Engineer: The target is a methyltransferase domain-containing protein, with this sequence: MVKEHLAQNIIELYQIYAQEWIELRGKGLSEKVWLDRFLSLLPSSANILDLGCGSGQPIAAYFIAQGYQITGVDASEYMIEMARQSFPEHIWVQQDFREYFTEQKFQGVLAWDSFFHLTPDDQRKMFKRFAEYAQSGTALMFSSGPEQGEAIGSLFGEPLYHASLSVEEYQTLLQDNGFKLIKMIAEDVECTGHTIWLAQYL

The starting nanobody, numbered sequentially along its chain, is: EVQLQESGGGLVQAGGSLRLSCAASGSGFKIIDAGWYRQAPGKQREVVAVIIRYGGPLYVDSVKGRFTISRDNAKNTVYLQMNSLKPEDTAVYYCNVHVDEDTGKAEWGKGTLVTVSS

Folding the sequences together gives this model.
């Protein structure tokens, strides 16, 4: 099995199946409890970076409705065009977020259901990048797998790469890059079984 | 190699219920990821519901609250419970199942027809 090849194809897979993913994701907000925890760490009208933002629905839409300012990054042209049409007063960047370099600081950084498609090495590199987006008090939230490993799932009849680092490695990466862990729940039954990490830059 | 067989389709009145089954035959596996897809006449195949790792079940908005995807690994079977059926749910329903982490390849069933009369 060539797992690195499948990881490299993730962007193309989500571009090909962008409309199907939008329909599957819908507008329901099962993650609302966690989004509210994330928002509780931010000042009002904060700037939020959404890595792997898709069309902006439903998560960025929720943040926008709560009065926050969004910069969304997604490699899919289709997704970004939809986000720009829906929310033209916010910033939408078509780019692989592994390569999104900016001197701008954000008060919130989110990588929901996008981060675990990166290889282990790319995940490790992202923690330095999360710190580069951060200033004192910045909240970081991402979802992962519950335990270390690479796995090939299936969606839309296509192979879907996933990877996770161990709980211990994520904790070390957070600490080494200036983040204090606020809350982590593995396989949260109240959030559809997601493993969620919420941290804050100090 | 895994072979899939869907069953449970048929004709039902609007407001009724059906339970689709997708039985996986073969040896030495458990179902990891699964999905139900449908194709109405003259339309492209669309996703209906999935079980994927790291994110629980997901449903398209048109079926959310009415349909439930589940799996029973003791029986190597994936189910779609369909309640409050509407005529627009009429389609051939296909399962797609992934059982082997090494290949990343999923198998498609042959389909089962669901017809919902008004």
């Amino acid at each position: 099995m060539v797992k690195e090849h499948l990881a490299q194809n993730i962007i193309e897979l989500y571009q090909i199946y962008a409309q199907e993913w939008i329909e599957l994701r819908g507008k329901g907000l099962s993650e609302k409890v966690w989004l509210d925890r994330f928002l509780s760490l931010l000042p009002s009208s904060a700037n939020i970076l959404d890595l792997g933002c898709g069309s902006g629905q439903p998560i960025a839409a929720y943040f926008i409705a709560q009065g926050y300012q969004i910069t969304g990054v997604d490699a899919s042209e289709y997704m970004i065009e939809m986000a720009r049409q829906s929310f033209p007063e916010h910033i939408w960047v078509q780019q692989d977020f592994r390569e999104y370099f900016t001197e701008q600081k954000f008060q919130g950084v989110l990588a929901w259901d996008s981060f675990f498609h990166l290889t282990p090495d790319d995940q490790r590199k992202m923690f330095k990048r999360f710190a580069e987006y951060a200033q004192s008090g910045t909240a970081l939230m991402f979802s992962s797998g519950p335990e270390q490993g690479e796995a090939i799932g299936s969606l839309f009849g296509e192979p879907l790469y996933h990877a996770s680092l161990s709980v211990e490695e994520y904790q070390t990466l957070l600490q080494d890059n200036g983040f204090k862990l606020i809350k982590m729940i593995a396989e949260d039954v109240e959030c559809t079984g997601h493993t969620i990490w919420l941290a804050q830059y100090l | 190699e895994v072979q899939l067989q869907e069953s449970g389709g048929g004709l039902v009145q609007a407001g009724g219920s059906l339970r689709l089954s997708c039985a996986a035959s073969g040896s030495g596996f458990k179902i990891i990821d699964a999905g139900w897809y449908r194709q109405a006449p003259g339309k492209q195949r669309e996703v209906v519901a999935v079980i994927i790792r790291y994110g629980g079940p997901l449903y398209v908005d048109s079926v959310k609250g009415r349909f439930t995807i589940s799996r029973d690994n003791a029986k190597n079977t994936v189910y779609l419970q369909m309640n409050s059926l509407k005529p627009e749910d009429t389609a051939v329903y296909y399962c797609n199942v992934h059982v082997d982490e090494d290949t990343g390849k999923a198998e498609w069933g042959k389909g089962t027809l669901v017809t919902v009369s008004s």

Analyst: Every structure and outcome here is computed rather than measured.

Engineer: I'm tempted to drop the variant with p.Val50Ile, p.Tyr59Phe and p.Gly104Ser. Would that mean missing a better binder?

Analyst: No, predicted binding declines. The binder's Val50, in CDR2, rests against the target's Leu24 and Leu155, while Tyr59 and CDR3's Gly104 only graze the surface. Isoleucine might crowd those leucines, but the variant cannot be placed reliably, so the cause is uncertain.

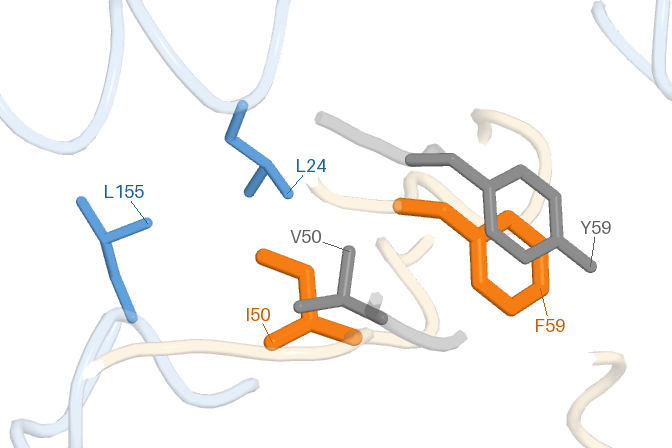
Binder mutations p.Val50Ile and p.Tyr59Phe with target Leu24 and Leu155, showing old side chains gray, new ones orange and target residues blue. Dashes in these pictures mark polar contacts in a single prediction; only those that persist from model to model count as bonds in the text.

Engineer: Do p.Asp33Thr and p.Gly104Met weaken binding?

Analyst: Yes, in the prediction. In CDR1, Thr33 still touches the target's Gly153 and Ser154 but loses aspartate's hydrogen bond to the Ser154 backbone. That may outweigh Met104's new contact with the target's Ile152 and Pro159.

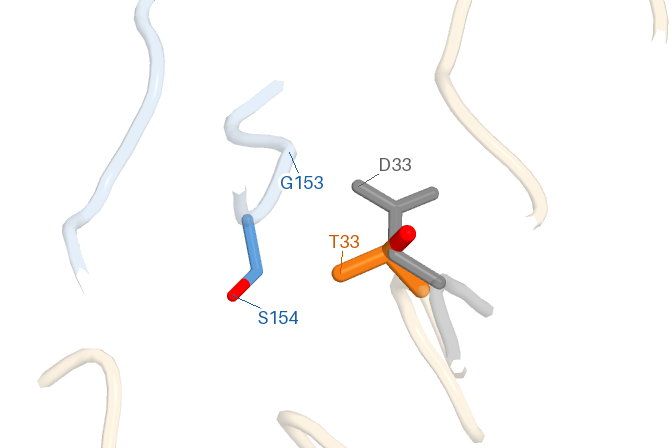
p.Asp33Thr with target Gly153 and Ser154.

Engineer: Are p.Tyr54His and p.Tyr59Lys expected to increase affinity?

Analyst: No, a large decrease is expected, with no dependable bound structure. CDR2's Tyr54 normally nestles among the target's Phe116, Gly145, Pro146 and His162. A smaller, more polar ring may fit poorly there, though Lys59 could also contribute.

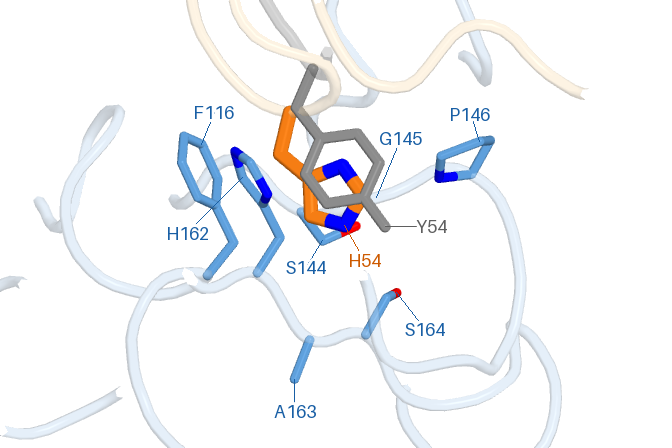
p.Tyr54His with target Phe116, Pro146 and His162.

Engineer: Explain what p.Asp33Tyr and p.Ile52Ser do to binding.

Analyst: They sharply impair predicted binding and leave the binder's position unresolved. Tyrosine may be too bulky for Asp33's place against the target's Gly153 and Ser154. In CDR2, serine also removes a hydrophobic side chain that brushes the target's Leu155.

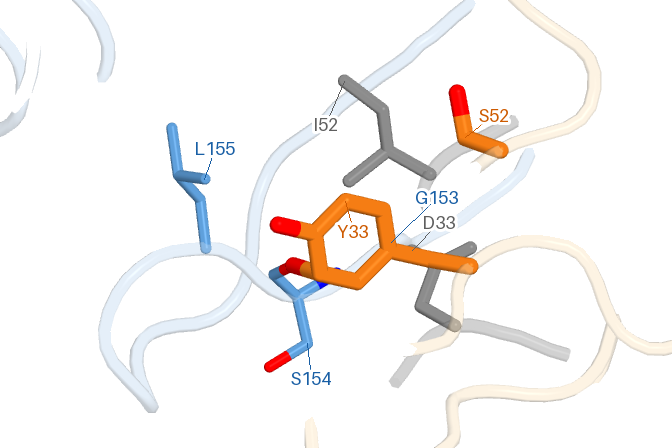
p.Asp33Tyr and p.Ile52Ser with target Gly153, Ser154 and Leu155.

Engineer: Would p.Tyr59Phe with p.Asn96Tyr make the binder better?

Analyst: Probably not; it looks worse, and no convincing complex emerges. CDR3's Asn96 hydrogen-bonds to the target's Ser154, which a long aromatic side chain may be unable to do. Phe59 appears in both this and an earlier weaker variant, so it remains suspect too.

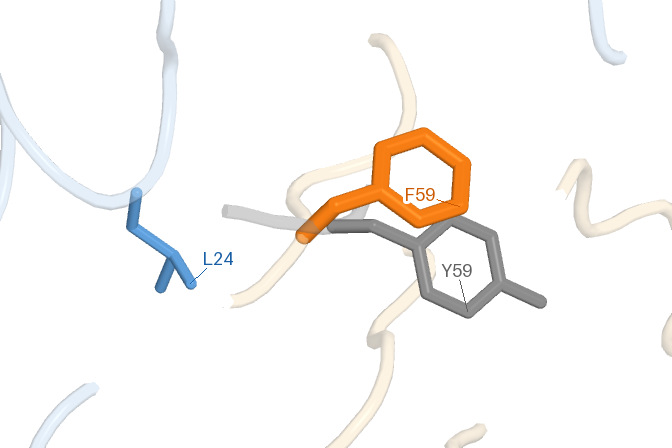
p.Tyr59Phe with target Leu24.

Engineer: If I skip p.Arg53Ile, p.Gly56Thr and p.Asp102Phe, am I missing a better binder?

Analyst: No, predicted binding falls steeply. In CDR2, Arg53 lies against the target's Ala151 and His162, and Gly56 makes a backbone hydrogen bond with its Thr192. CDR3's Asp102 has no lasting contact. Branching close to the backbone could distort CDR2, but without a trustworthy structure that is conjecture.

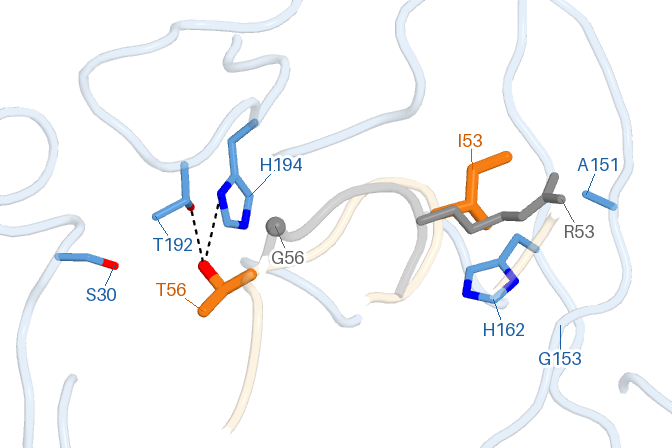
p.Arg53Ile and p.Gly56Thr with target Ala151, His162 and Thr192.

Engineer: Do p.Gly55Ser and p.Ala106Ser weaken binding?

Analyst: No, they are predicted to strengthen it, and both enter the baseline. Each position previously made only glancing contact. CDR2's Ser55 now hydrogen-bonds to the target's Asp113 and, through its backbone, Thr192, while CDR3's Ser106 bonds to the target's Gly157 backbone. The binder's Tyr54 also reaches the target's Ser144 and Ser164. Small polar groups seem to suit these spots, though neither serine can claim sole credit.

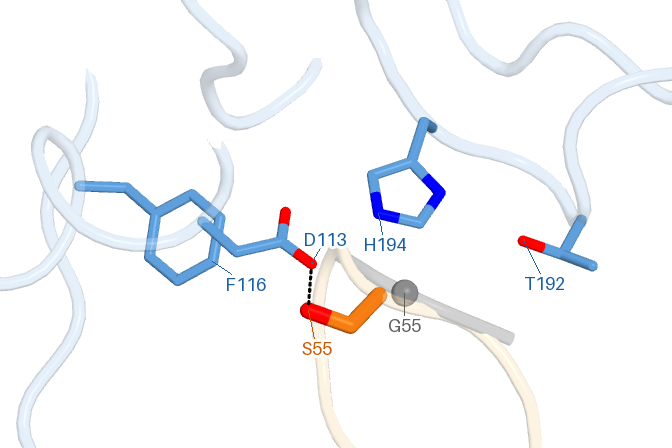
p.Gly55Ser with target Asp113, Thr192 and His194.

Engineer: Should p.Tyr54Phe and p.Thr103Lys raise affinity over that baseline?

Analyst: No real change is expected, so the baseline stays. Phe54 keeps tyrosine's neighbours and gains a backbone hydrogen bond to the target's His194, while Ser55 loses its bond to the target's Thr192. In CDR3, Lys103 gives up threonine's faint contacts. At position 54, the ring apparently matters more than the hydroxyl.

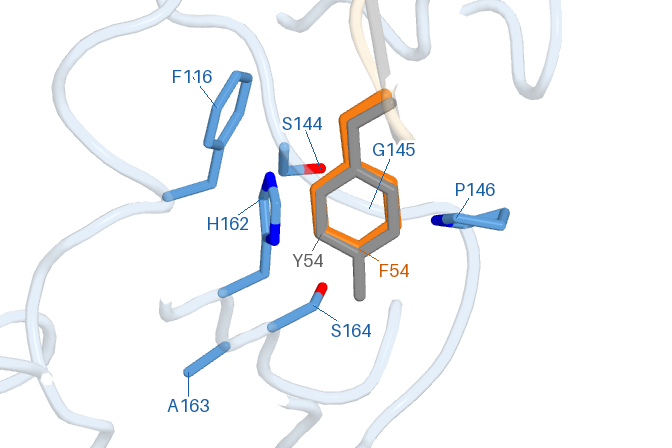
p.Tyr54Phe with target Phe116, Pro146 and His162.

Engineer: Explain the effect of p.Tyr54Ser, p.Ser55Gly and p.Leu58Ile.

Analyst: Predicted binding is badly impaired, and the complex becomes uncertain. These CDR2 mutations remove the ring, remove the hydroxyl near the target's Asp113, and reshape a leucine resting on its Trp21 and Leu24. The starting design tolerates Gly55, so the other mutations, especially the lost ring, are likelier causes.

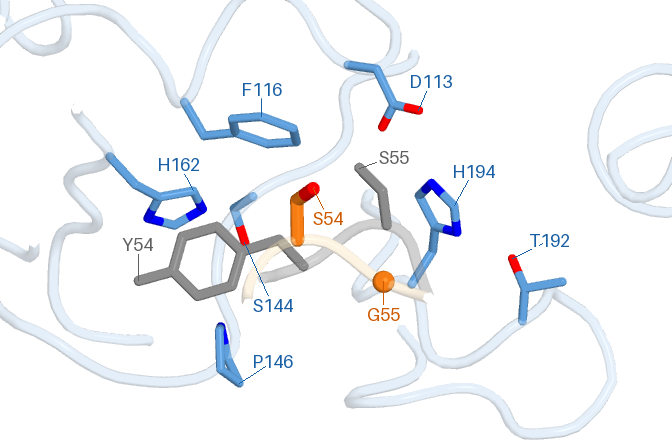
p.Tyr54Ser and p.Ser55Gly with target Asp113, Phe116 and His162.

Engineer: Would p.Tyr54His, p.Ser55Tyr and p.Asn96Tyr improve the binder?

Analyst: Probably not; it looks much worse, with no reliable placement. His54 and Tyr96 each recur from weaker variants, and Tyr55 puts a bulky ring where serine bonds to the target's Asp113. Any of them could be responsible.

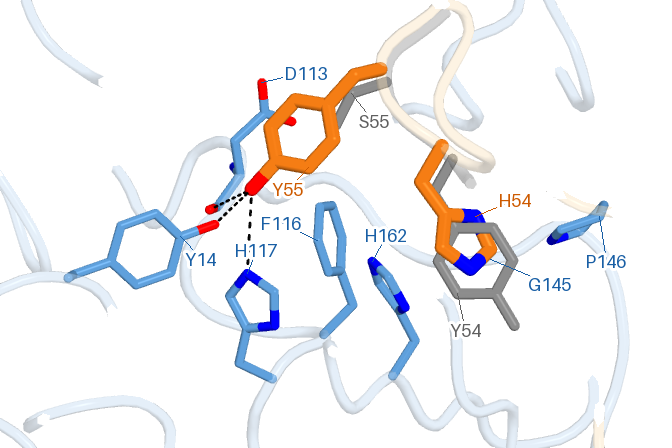
p.Tyr54His and p.Ser55Tyr with target Asp113, Phe116 and His162.

Engineer: Would leaving out p.Asp33Asn, p.Gly104Leu and p.Ser106Asn cost me a better binder?

Analyst: No, predicted binding drops heavily. Yet Asn33 and Asn106 keep the hydrogen bonds to the backbones of the target's Ser154 and Gly157. Leu104 trades light contact around the target's Ile152 and Pro159 for its Leu6, and Ser55 loses its bond to the target's Asp113. These shifts do not readily explain so large a fall.

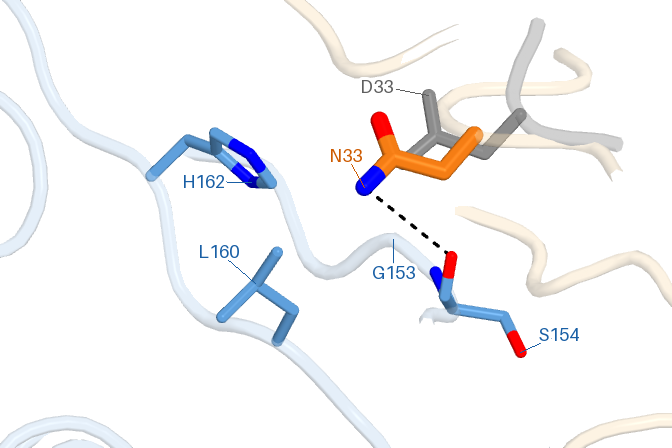
p.Asp33Asn with target Gly153 and Ser154.

Engineer: Do p.Ile32Val and p.Arg53Leu weaken binding?

Analyst: No, the prediction improves, and both join the baseline. In CDR1, Ile32 has no persistent contact, whereas Val32 settles against the target's Ala151, Ile152 and Gly153. Leu53 keeps arginine's contact with the target's His162 but releases Ala151. Shorter, uncharged side chains may together fit this largely nonpolar strand more closely.

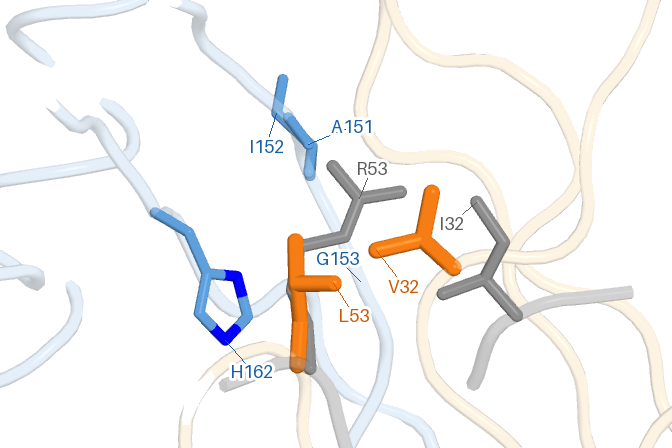
p.Arg53Leu and p.Ile32Val with target Ala151, Ile152, Gly153 and His162.

Engineer: Are p.Leu53Val and p.Gly56Val expected to increase affinity?

Analyst: No, a large decrease is expected. Val53 adds contact with the target's Ala151, and Val56 turns a light touch on its Thr192 into packing and a backbone hydrogen bond. However, Val32 loses the target's Ala151 and Gly153, and Ile52 loses its Leu155. As with isoleucine and threonine here, branching near the backbone may unsettle the wider fit.

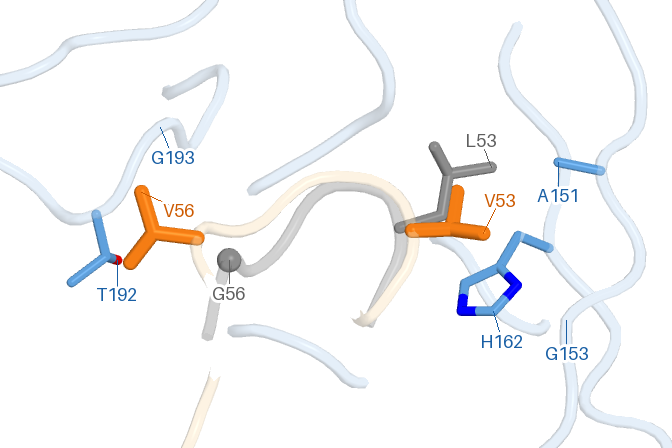
p.Leu53Val and p.Gly56Val with target Ala151, His162 and Thr192.

Engineer: Explain what p.Val50Arg and p.His98Trp do.

Analyst: They impair predicted binding. Arg50 hydrogen-bonds to the target's Ser154 but abandons its Leu24 and Leu155. In CDR3, Trp98 keeps histidine's bond to the target's Ile152 backbone, adds one to Gly153 and extends as far as Pro159. Meanwhile Val32 and Asp33 lose contact with that Gly153. The new bonds apparently cannot repay the lost packing.

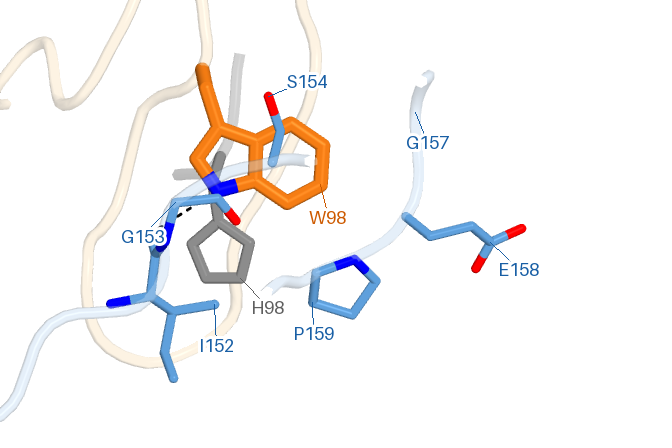
p.His98Trp with target Ile152, Gly153, Ser154 and Pro159.

Engineer: Would p.Lys30Gly, p.His98Ala and p.Thr103Ser make the binder better?

Analyst: Probably, yes; the prediction improves, and these join the baseline. Ala98 gives up the hydrogen bond to the target's Ile152 but sits against its Gly153 and Ser154. Ser106 switches its hydrogen bond from the target's Gly157 to Ser154. Neither CDR1's Gly30 nor Ser103 holds a steady contact. Less bulk at position 98 may allow closer seating, although the other mutations could act through loop shape.

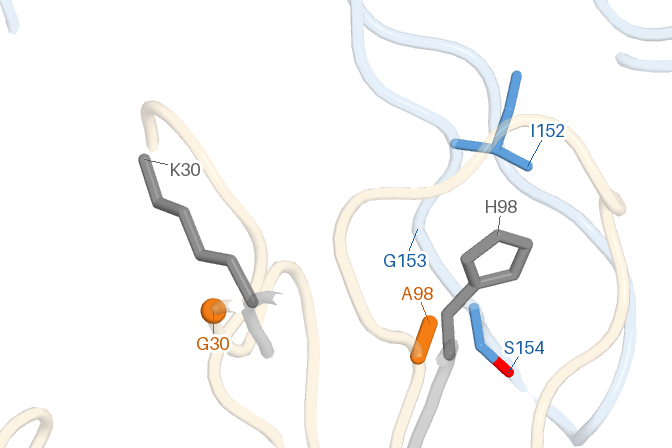
p.His98Ala and p.Lys30Gly with target Ile152, Gly153 and Ser154.

Engineer: Which design is best overall?

Analyst: That baseline, carrying p.Lys30Gly, p.Ile32Val, p.Arg53Leu, p.Gly55Ser, p.His98Ala, p.Thr103Ser and p.Ala106Ser. It is predicted to bind far better than the start, with a confidently modelled interface. Its sequence is: EVQLQESGGGLVQAGGSLRLSCAASGSGFGIVDAGWYRQAPGKQREVVAVIILYSGPLYVDSVKGRFTISRDNAKNTVYLQMNSLKPEDTAVYYCNVAVDEDSGKSEWGKGTLVTVSS

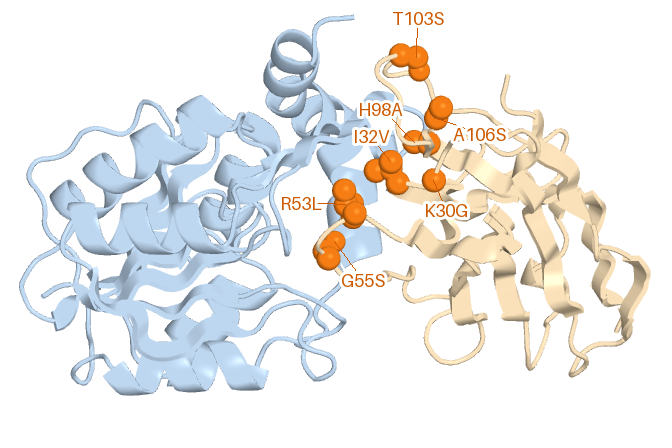
The whole final complex, target pale blue and binder pale orange, with side chains that differ from the start as orange spheres.

Engineer: What does this target want from a binder?

Analyst: The predictions favor compact side chains along the target's Ala151 to Ser154: Val32 and Ala98 for close packing, with Asp33, Asn96 and Ser106 hydrogen-bonding to Ser154. They favor a hydrophobic face, made of Val47, Val50, Ile52, Leu58 and Val60, over the target's Trp21, Leu24, Leu155 and Phe156. Framework Tyr37 and Trp108 meet the target's Phe156 and Gly157.

At binder position 54, they favor tyrosine or phenylalanine among the target's Phe116, Pro146 and His162, flanked by Leu53 and a small Ser55. That serine ends up against the target's His194, so its earlier bond to Asp113 seems dispensable.

They disfavor variants with a small or polar replacement for that ring, bulky aromatics at 33, 55, 96 or 98, larger residues at 50 or 104, or branching near the backbone at 53 and 56. Because the mutations come in groups, these cautions are inferences. Throughout, an extra contact seems worthwhile only if the surrounding fit survives.